The target is an ASCH domain-containing protein from Nostoc linckia.

Target sequence: MLSATNSLSNNSIKCLSLCQPNAWLIFHGSNIQSQNYSTNHKGLILIHAGKFANKRQLKQIQKTNPLTPAELPTQAIIGSAELVSCSWSDEARNGGEAYAYHWYFHQAFLWDKYIPFVAKDILFNIPFEMIKSYDINLL

Starting minibinder sequence: QSLLEPLKKLVYGSKKLNEEKKQKVYEILEKLIEKYKEASVDVFKIGKELIEEHPELSPEEIYKKVVEEIEE

Predicted starting complex, target first:
């Protein structure tokens, strides 16, 4: 009996790179991300914080949630989540932007420590052994 | 599906932008969306806000403001 994740458990885990504060928000109040790209992947996914930020959005979040850190991690894998669905929407809904693919996440878990990493793509594979080498508990 | 058709509608359909600068504004935002792939939705959103709130900005000023918001 072949596992539905057999090709994905080829000793790797999918990882999504997001600009800040979008990467942080997955773990702090948002189940949804708006992207110009889609995926057929579902299940376990790692969240990478890229090198870019939306400064206007960060300032707005800091005003409304003063516990938001002044500096957010960048160029690092910071946690995991379950990717539930990904679909295009012409409308803003559920916190997602209009004219974007809405990626829905569950069970987001921010790690106590993160893995410095420079991503070359938006969605890529991370060797499972790399995660194990950092002694990170994948839930 | 992609942001490019909505971007065309946003820019060329704007009642606030001067007609003469619409093509340059579209080209600049298209280029920025492609450049900042992980932040392309953010670039679109920033561009929309600039066009709606500050239609007097030149295309070059729009470019600079988007880059400042994303990088610095």

All the structures and binding effects described here are computed predictions, and none has been measured.

## Leu3, Glu68 and Ile70

What happens when the binder takes L3H, E68H and I70L together? The mutant ranks far worse than the starting design, which remains the incumbent. In that design, Leu3 rests against the target's Asn36 and Tyr99, Ile70 touches target Phe52 and makes a backbone hydrogen bond with Ala53, and Glu68 only grazes target Lys55. The mutant cannot be placed reliably on the target. Polar histidine may be a poor stand-in for Leu3, but any of the substitutions could be responsible.

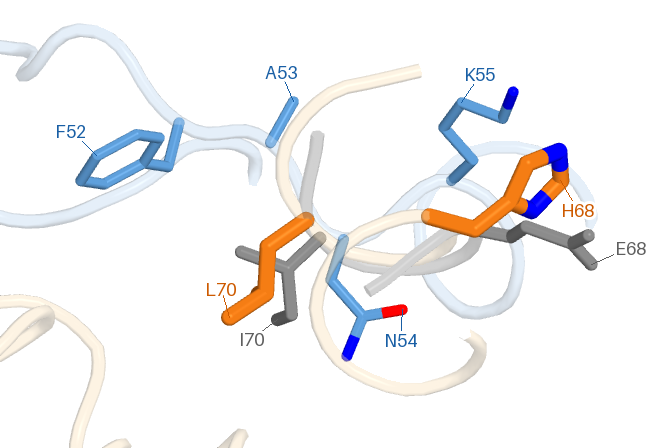
I70L and E68H beside target Phe52, Ala53, Asn54 and Lys55, with old side chains gray, new ones orange and target residues blue. The close-ups each come from a single predicted structure, whose polar contacts are dashed; some don't hold up in repeat predictions, and the text doesn't count them.

## Ser2, Lys45 and Glu71

How does the binder fare with S2T, K45Y and E71Y? It outperforms the incumbent in silico, and all three substitutions carry forward. In the binder's third helix, Tyr45 gives up lysine's salt bridge with target Glu97, but still leans on that residue and adds a hydrogen bond to the backbone of Ala98. Near the C-terminus, Tyr71 trades contact with target Phe52 for contact with Lys55 and a backbone hydrogen bond with Ala53. Thr2, like serine, hardly engages the target. The tyrosines look the likelier contributors, though neither is tested alone here.

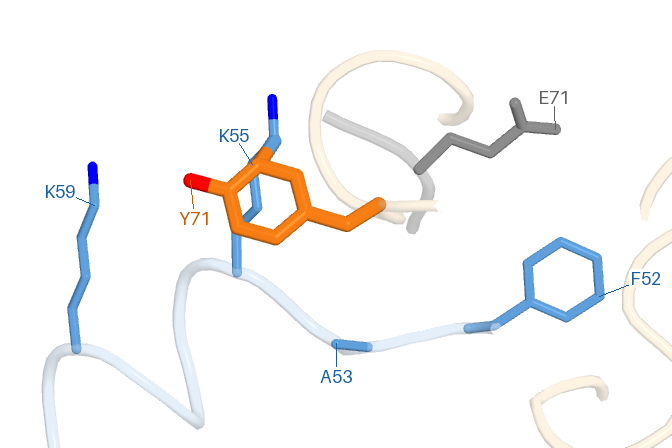
E71Y beside target Phe52, Ala53, Lys55 and Lys59.

## Gln1 and Tyr71

What do Q1P and Y71F do at opposite ends of the chain? Together they are predicted to strengthen binding, and this mutant becomes the incumbent. Pro1 loses glutamine's hydrogen bond to target Trp88, yet stays against it and keeps a backbone hydrogen bond to target Tyr101. Phe71 leaves target Lys55 for Phe52, while the backbone bond with Ala53 passes to binder Ile70. Each end now sets a nonpolar ring against an aromatic residue, which plausibly explains the gain.

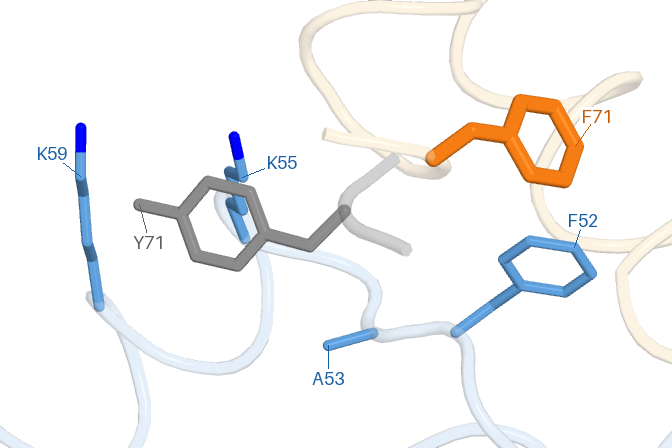
Y71F beside target Phe52, Ala53, Lys55 and Lys59.

## Tyr36

Does Y36W, in the binder's central loop, make a difference? The mutant ranks about level with the incumbent, so tyrosine stays. Both rings lie against target Phe52, which binder Ile70 also touches in the mutant. An aromatic face seems sufficient here, with no evident reward for a larger one.

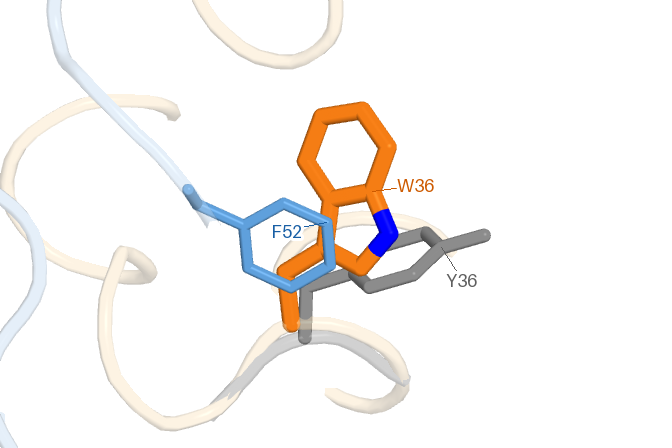
Y36W beside target Phe52.

## Glu68

What comes of E68S in the binder's last helix? It ranks better, and Ser68 joins the incumbent. Glu68 had a backbone hydrogen bond to target Lys55, which serine merely brushes. Binder Ile70 also loses its bond with target Ala53, while binder Glu38 gains contact with target Cys19. These shifts offer no clear explanation for the improvement.

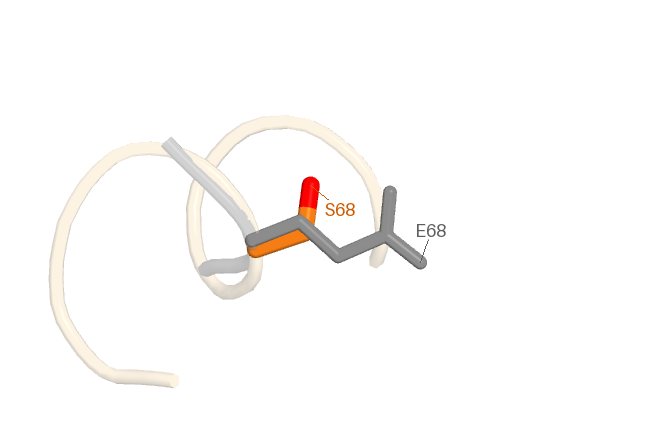
E68S, with no target residue close enough to be drawn.

## Pro1 and Thr2

How does the N-terminus respond to P1Q and T2K? The mutant underperforms the incumbent in silico by a wide margin. Gln1 abandons proline's partners, target Trp88 and Tyr101, for a backbone hydrogen bond to target Asn36. Lys2 moves in against those rings, where threonine had little contact. A flexible, charged chain may fill this spot less well than proline, although the substitutions cannot be judged separately.

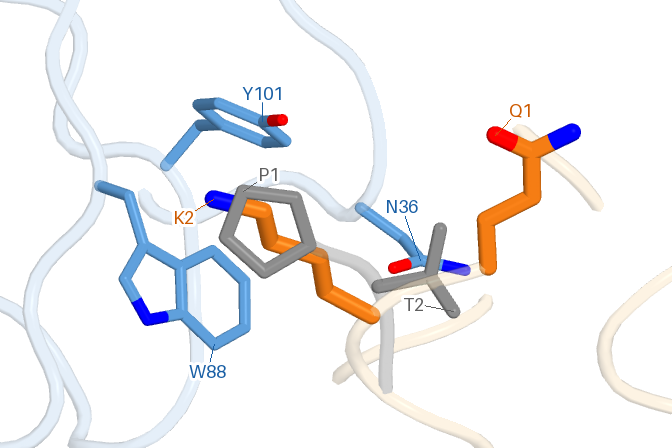
P1Q and T2K beside target Asn36, Trp88 and Tyr101.

## Tyr45

What is the effect of Y45F, which removes just a hydroxyl group? Predicted binding is much weaker, and the incumbent keeps its tyrosine. Phe45 still lies against target Glu97 but cannot hydrogen-bond to the backbone of Ala98. Binder Ile70 regains its bond with target Ala53, evidently without compensating. Because this substitution stands alone, it is good evidence that the hydroxyl matters, probably through that bond to Ala98.

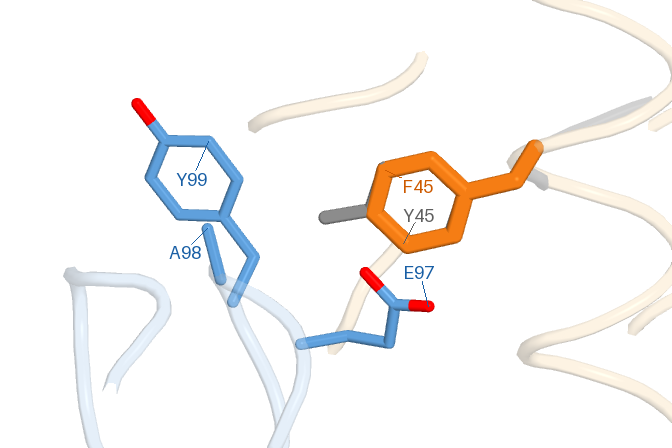
Y45F beside target Glu97, Ala98 and Tyr99.

## Pro1, Lys37 and Phe71

Where do P1Q, K37G and F71E leave the design? It ranks far below the incumbent and is set aside. The binder adopts a different pose, losing the contacts of Pro1 with target Trp88 and Tyr101, Lys37 with target Ile122, and Phe71 with target Phe52. Gln1 and Gly37 only skim target Asp121 and Lys120, respectively, and Glu71 finds no lasting partner. Changing such widely spaced supports at once may leave too little to hold the original orientation.

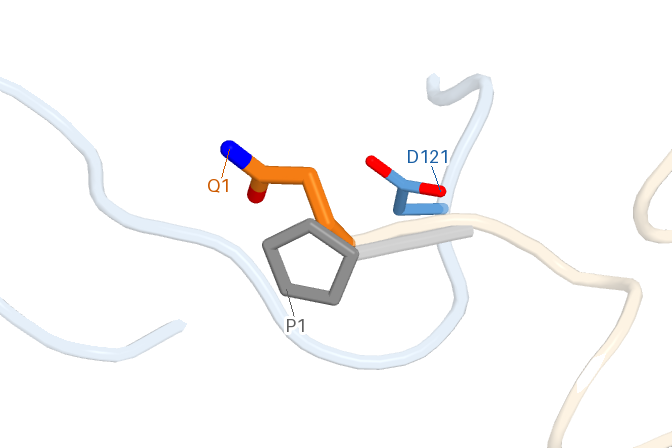
P1Q beside target Asp121, with the old binder laid onto the new pose.

## Lys37, Glu38 and Phe44

What about K37R and E38A in the central loop, with F44L in the third helix? This combination is predicted to weaken binding sharply and is not kept. Arg37 preserves lysine's contact with target Ile122, but Ala38 touches Ile122 in place of glutamate's partners, Cys19 and Phe52. Leu44 loses phenylalanine's hold on target Tyr99. Binder Ser40 gains a hydrogen bond to target Asn36 as Leu3 loses its own. The smaller side chains at 38 and 44 are both reasonable suspects.

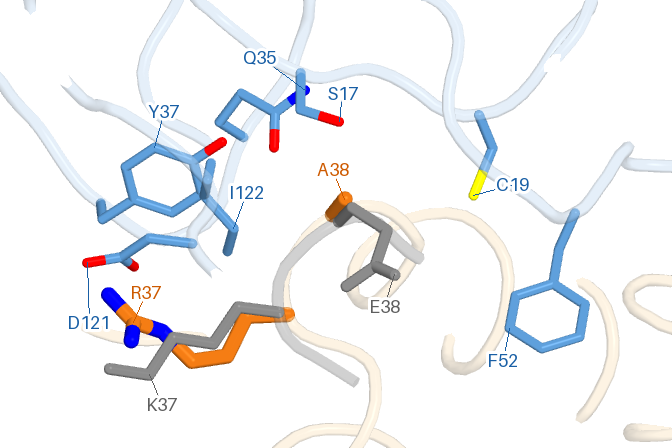
K37R and E38A beside target Ser17, Cys19, Gln35, Tyr37, Phe52, Asp121 and Ile122.

## Glu38 and charge

What does reversing a charge with E38K do? The mutant ranks far worse, so Glu38 stays. Lysine leaves target Cys19 and Phe52 to lie against Ser17 and Ile122, hydrogen-bonding to the serine. A new hydrogen bond is thus no guarantee of improvement. Glutamate has no salt bridge to lose here, so its value may lie in how it fits beside Cys19 and Phe52.

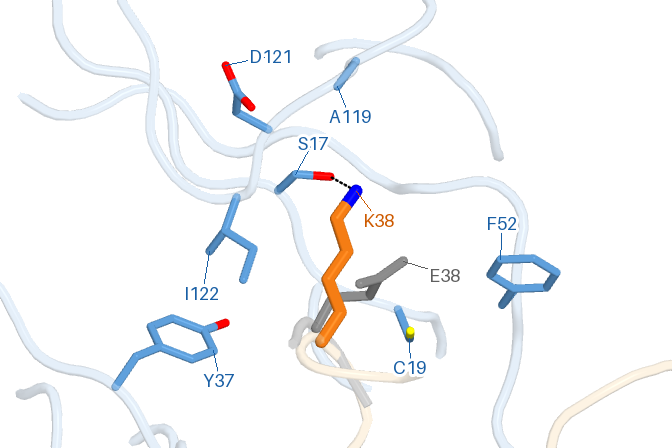
E38K beside target Ser17, Cys19, Tyr37, Phe52, Ala119, Asp121 and Ile122.

## Phe44 and Glu69

How do F44R and E69L compare with the incumbent? They underperform it heavily in silico and are dropped. No dependable bound arrangement emerges, so only the old contacts can guide us. Phe44 sits against target Tyr99, while Glu69 has a backbone hydrogen bond with target Lys55 and a salt bridge with Arg56. Arginine brings charge to an aromatic contact, and leucine cannot form a salt bridge. Either could be costly.

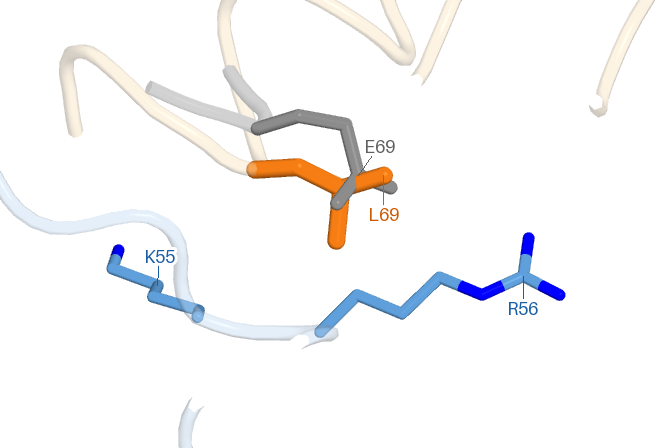
E69L beside target Lys55 and Arg56.

## Phe71

What follows when F71Y alone puts a hydroxyl back on this ring? The mutant ranks worse, and phenylalanine is retained. Tyr71 again leaves target Phe52, touching Lys55 and making a backbone hydrogen bond with Ala53. Binder Glu38, Ala39 and Ile70 all gain contacts, yet these do not make up the difference. The direct pairing of Phe71 with Phe52 seems preferable, suggesting that Y71F contributed to the earlier gain.

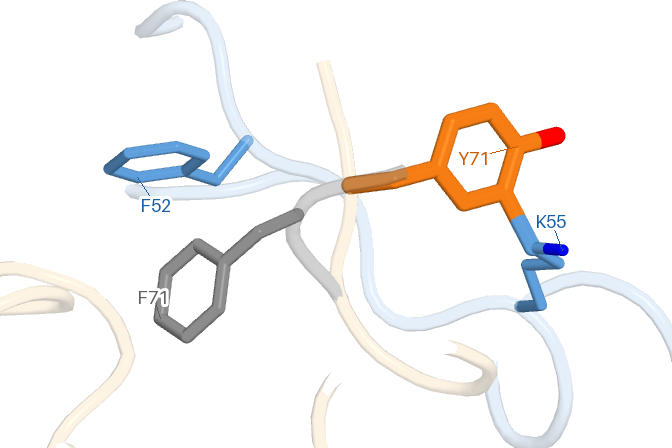
F71Y beside target Phe52 and Lys55.

## Pro1, Tyr36 and Tyr45

What happens with P1M, Y36L and Y45R, which each replace a ring? Binding is predicted to weaken greatly, leaving the incumbent in place. The mutant's position on the target is too uncertain to describe. At stake are Pro1 against target Trp88, Tyr36 against target Phe52, and the bond from Tyr45 to target Ala98. Arginine might seem a natural partner for target Glu97, but this combination cannot tell us its individual effect.

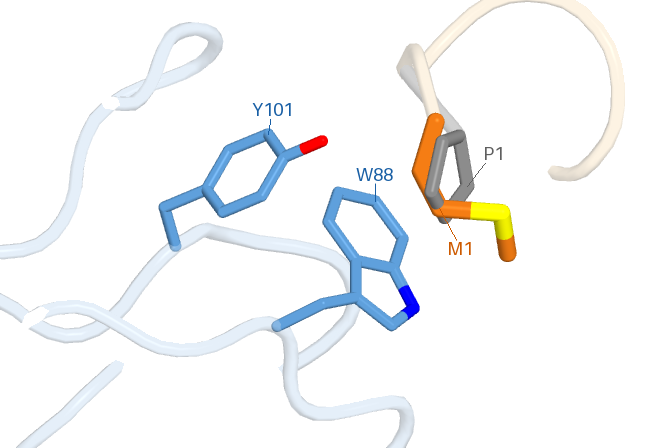
P1M beside target Trp88 and Tyr101.

## Glu38, Ala39 and Phe71

How does a mutant carrying E38H, A39V and F71I rank? It falls far behind the incumbent and is discarded. His38 shifts from target Cys19 and Phe52 to Ser17 and Ile122. Val39 makes fuller contact with Cys19 than alanine did, and Ile71 still touches Phe52, though without an aromatic ring. The shift at 38 resembles that of E38K, making it a plausible but unproven cause.

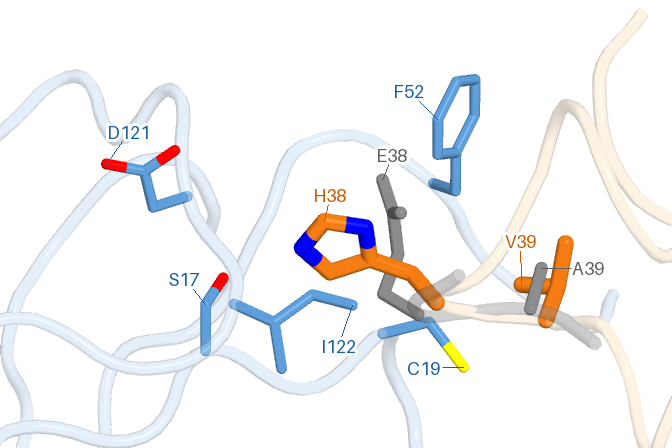
E38H and A39V beside target Ser17, Cys19, Phe52, Asp121 and Ile122.

## Glu69 and Ile70

What do E69N and I70L bring to the last helix? They bring a large predicted loss of binding, and neither is adopted. Asn69 keeps the backbone hydrogen bond with target Lys55 but, being neutral, loses the salt bridge with Arg56. Leu70 makes a backbone bond with target Ala53, which isoleucine scarcely touched, while binder Asp42 sits less snugly against target Asn54. The missing charge pair is an appealing explanation, but I70L accompanies both this drop and an earlier one.

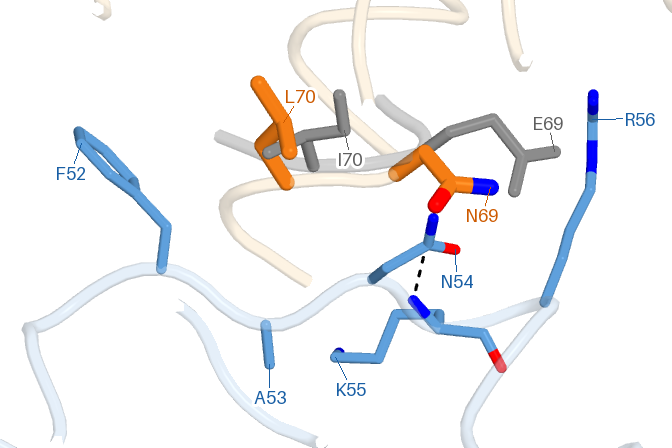
E69N and I70L beside target Phe52, Ala53, Asn54, Lys55 and Arg56.

## Glu38 and hydrophobicity

How does the nonpolar substitution E38L fare? It ranks far worse than the incumbent, which keeps glutamate. Leucine might be expected to suit target Cys19 and Phe52, yet it leaves them for Ser17 and Ile122. Alanine, lysine, histidine and leucine all turn toward Ile122 despite their different chemistry. The shared problem therefore appears to be losing glutamate's placement.

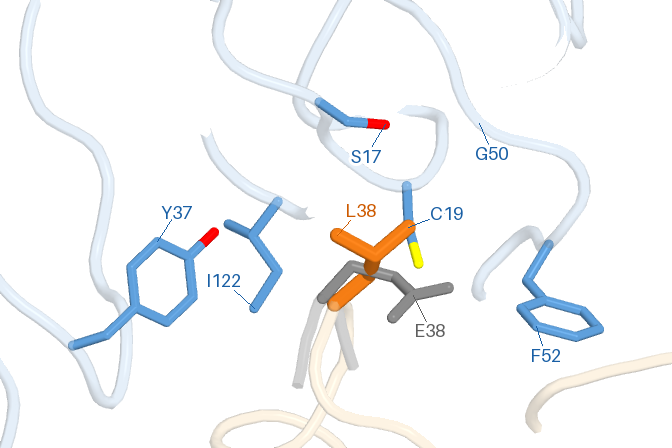
E38L beside target Ser17, Cys19, Tyr37, Gly50, Phe52 and Ile122.

## Pro1 and Glu72

What results from P1E and E72Q at the two termini? The mutant underperforms markedly in silico and is not carried forward. In a changed pose, Glu1 leaves target Trp88 and Tyr101 and makes a backbone hydrogen bond to target Asp121, bringing negative charges close together. Gln72, like glutamate before it, stays at the fringe near target Lys55. Losing proline's seat seems the likelier cause, with repulsion perhaps adding to the cost.

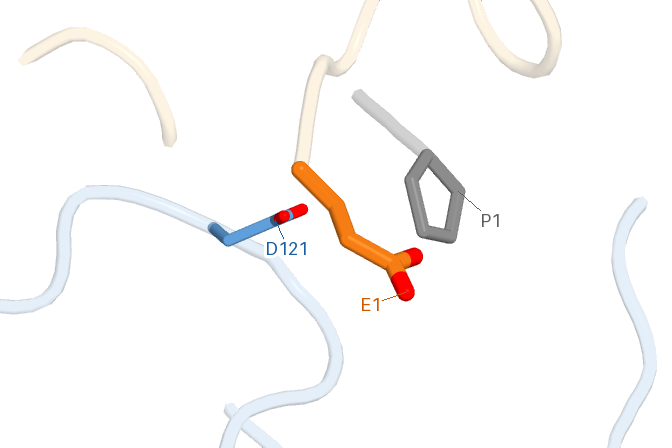
P1E beside target Asp121, with the old binder laid onto the new pose.

## Leu3 and Ala39

What do the larger side chains of L3F and A39T do? The pair ranks far worse, and the incumbent stands. No trustworthy placement is found for the mutant. Leu3, in the first helix, fits against target Asn36 and Tyr99, while Ala39 just reaches target Cys19. Phenylalanine may crowd the first site or threonine may disturb the loop, but there are no new contacts to settle the question.

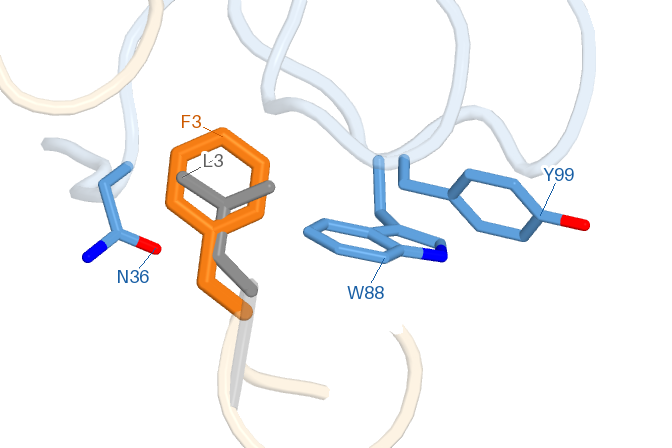
L3F beside target Asn36, Trp88 and Tyr99.

## What this target wants

The best design carries Q1P, S2T, K45Y, E68S and E71F. It ranks far better than the start, with a confidently predicted interface.

Final sequence: PTLLEPLKKLVYGSKKLNEEKKQKVYEILEKLIEKYKEASVDVFYIGKELIEEHPELSPEEIYKKVVSEIFE

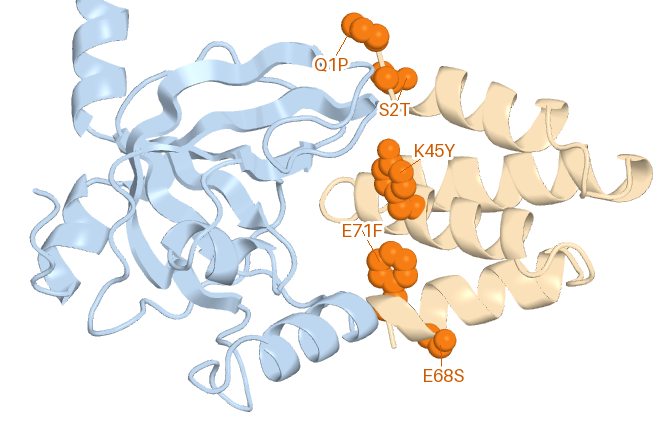
The whole final complex, with the target pale blue, the binder pale orange and side chains that differ from the start as orange spheres.

The predictions favor nonpolar and aromatic side chains against the target's rings: Pro1 at Trp88; Leu3, Pro6 and Phe44 at Tyr99; and Tyr36 and Phe71 at Phe52. Position 36 accepts tryptophan too, while position 71 prefers phenylalanine to tyrosine. Support for Pro1, Leu3 and Phe44 comes only from combined substitutions, and Pro6 is never varied.

They also favor specific polar residues, most clearly Tyr45, bonded to the backbone of target Ala98, and Glu38, beside target Cys19 and Phe52. Acidic Glu49 and Glu69 pair with target Arg56, Asp42 hydrogen-bonds to target Asn54, Lys37 lies against target Ile122, and Val41 meets target Ser34, Gln35 and Glu97, though none of these is tested alone. At the edge of the interface, Ser68 is preferred to glutamate.

The changes to avoid, on these predictions, are removing the hydroxyl at 45, adding one at 71 and replacing Glu38. More tentatively, avoid displacing Pro1, altering Leu3 or Phe44, or neutralizing Glu69.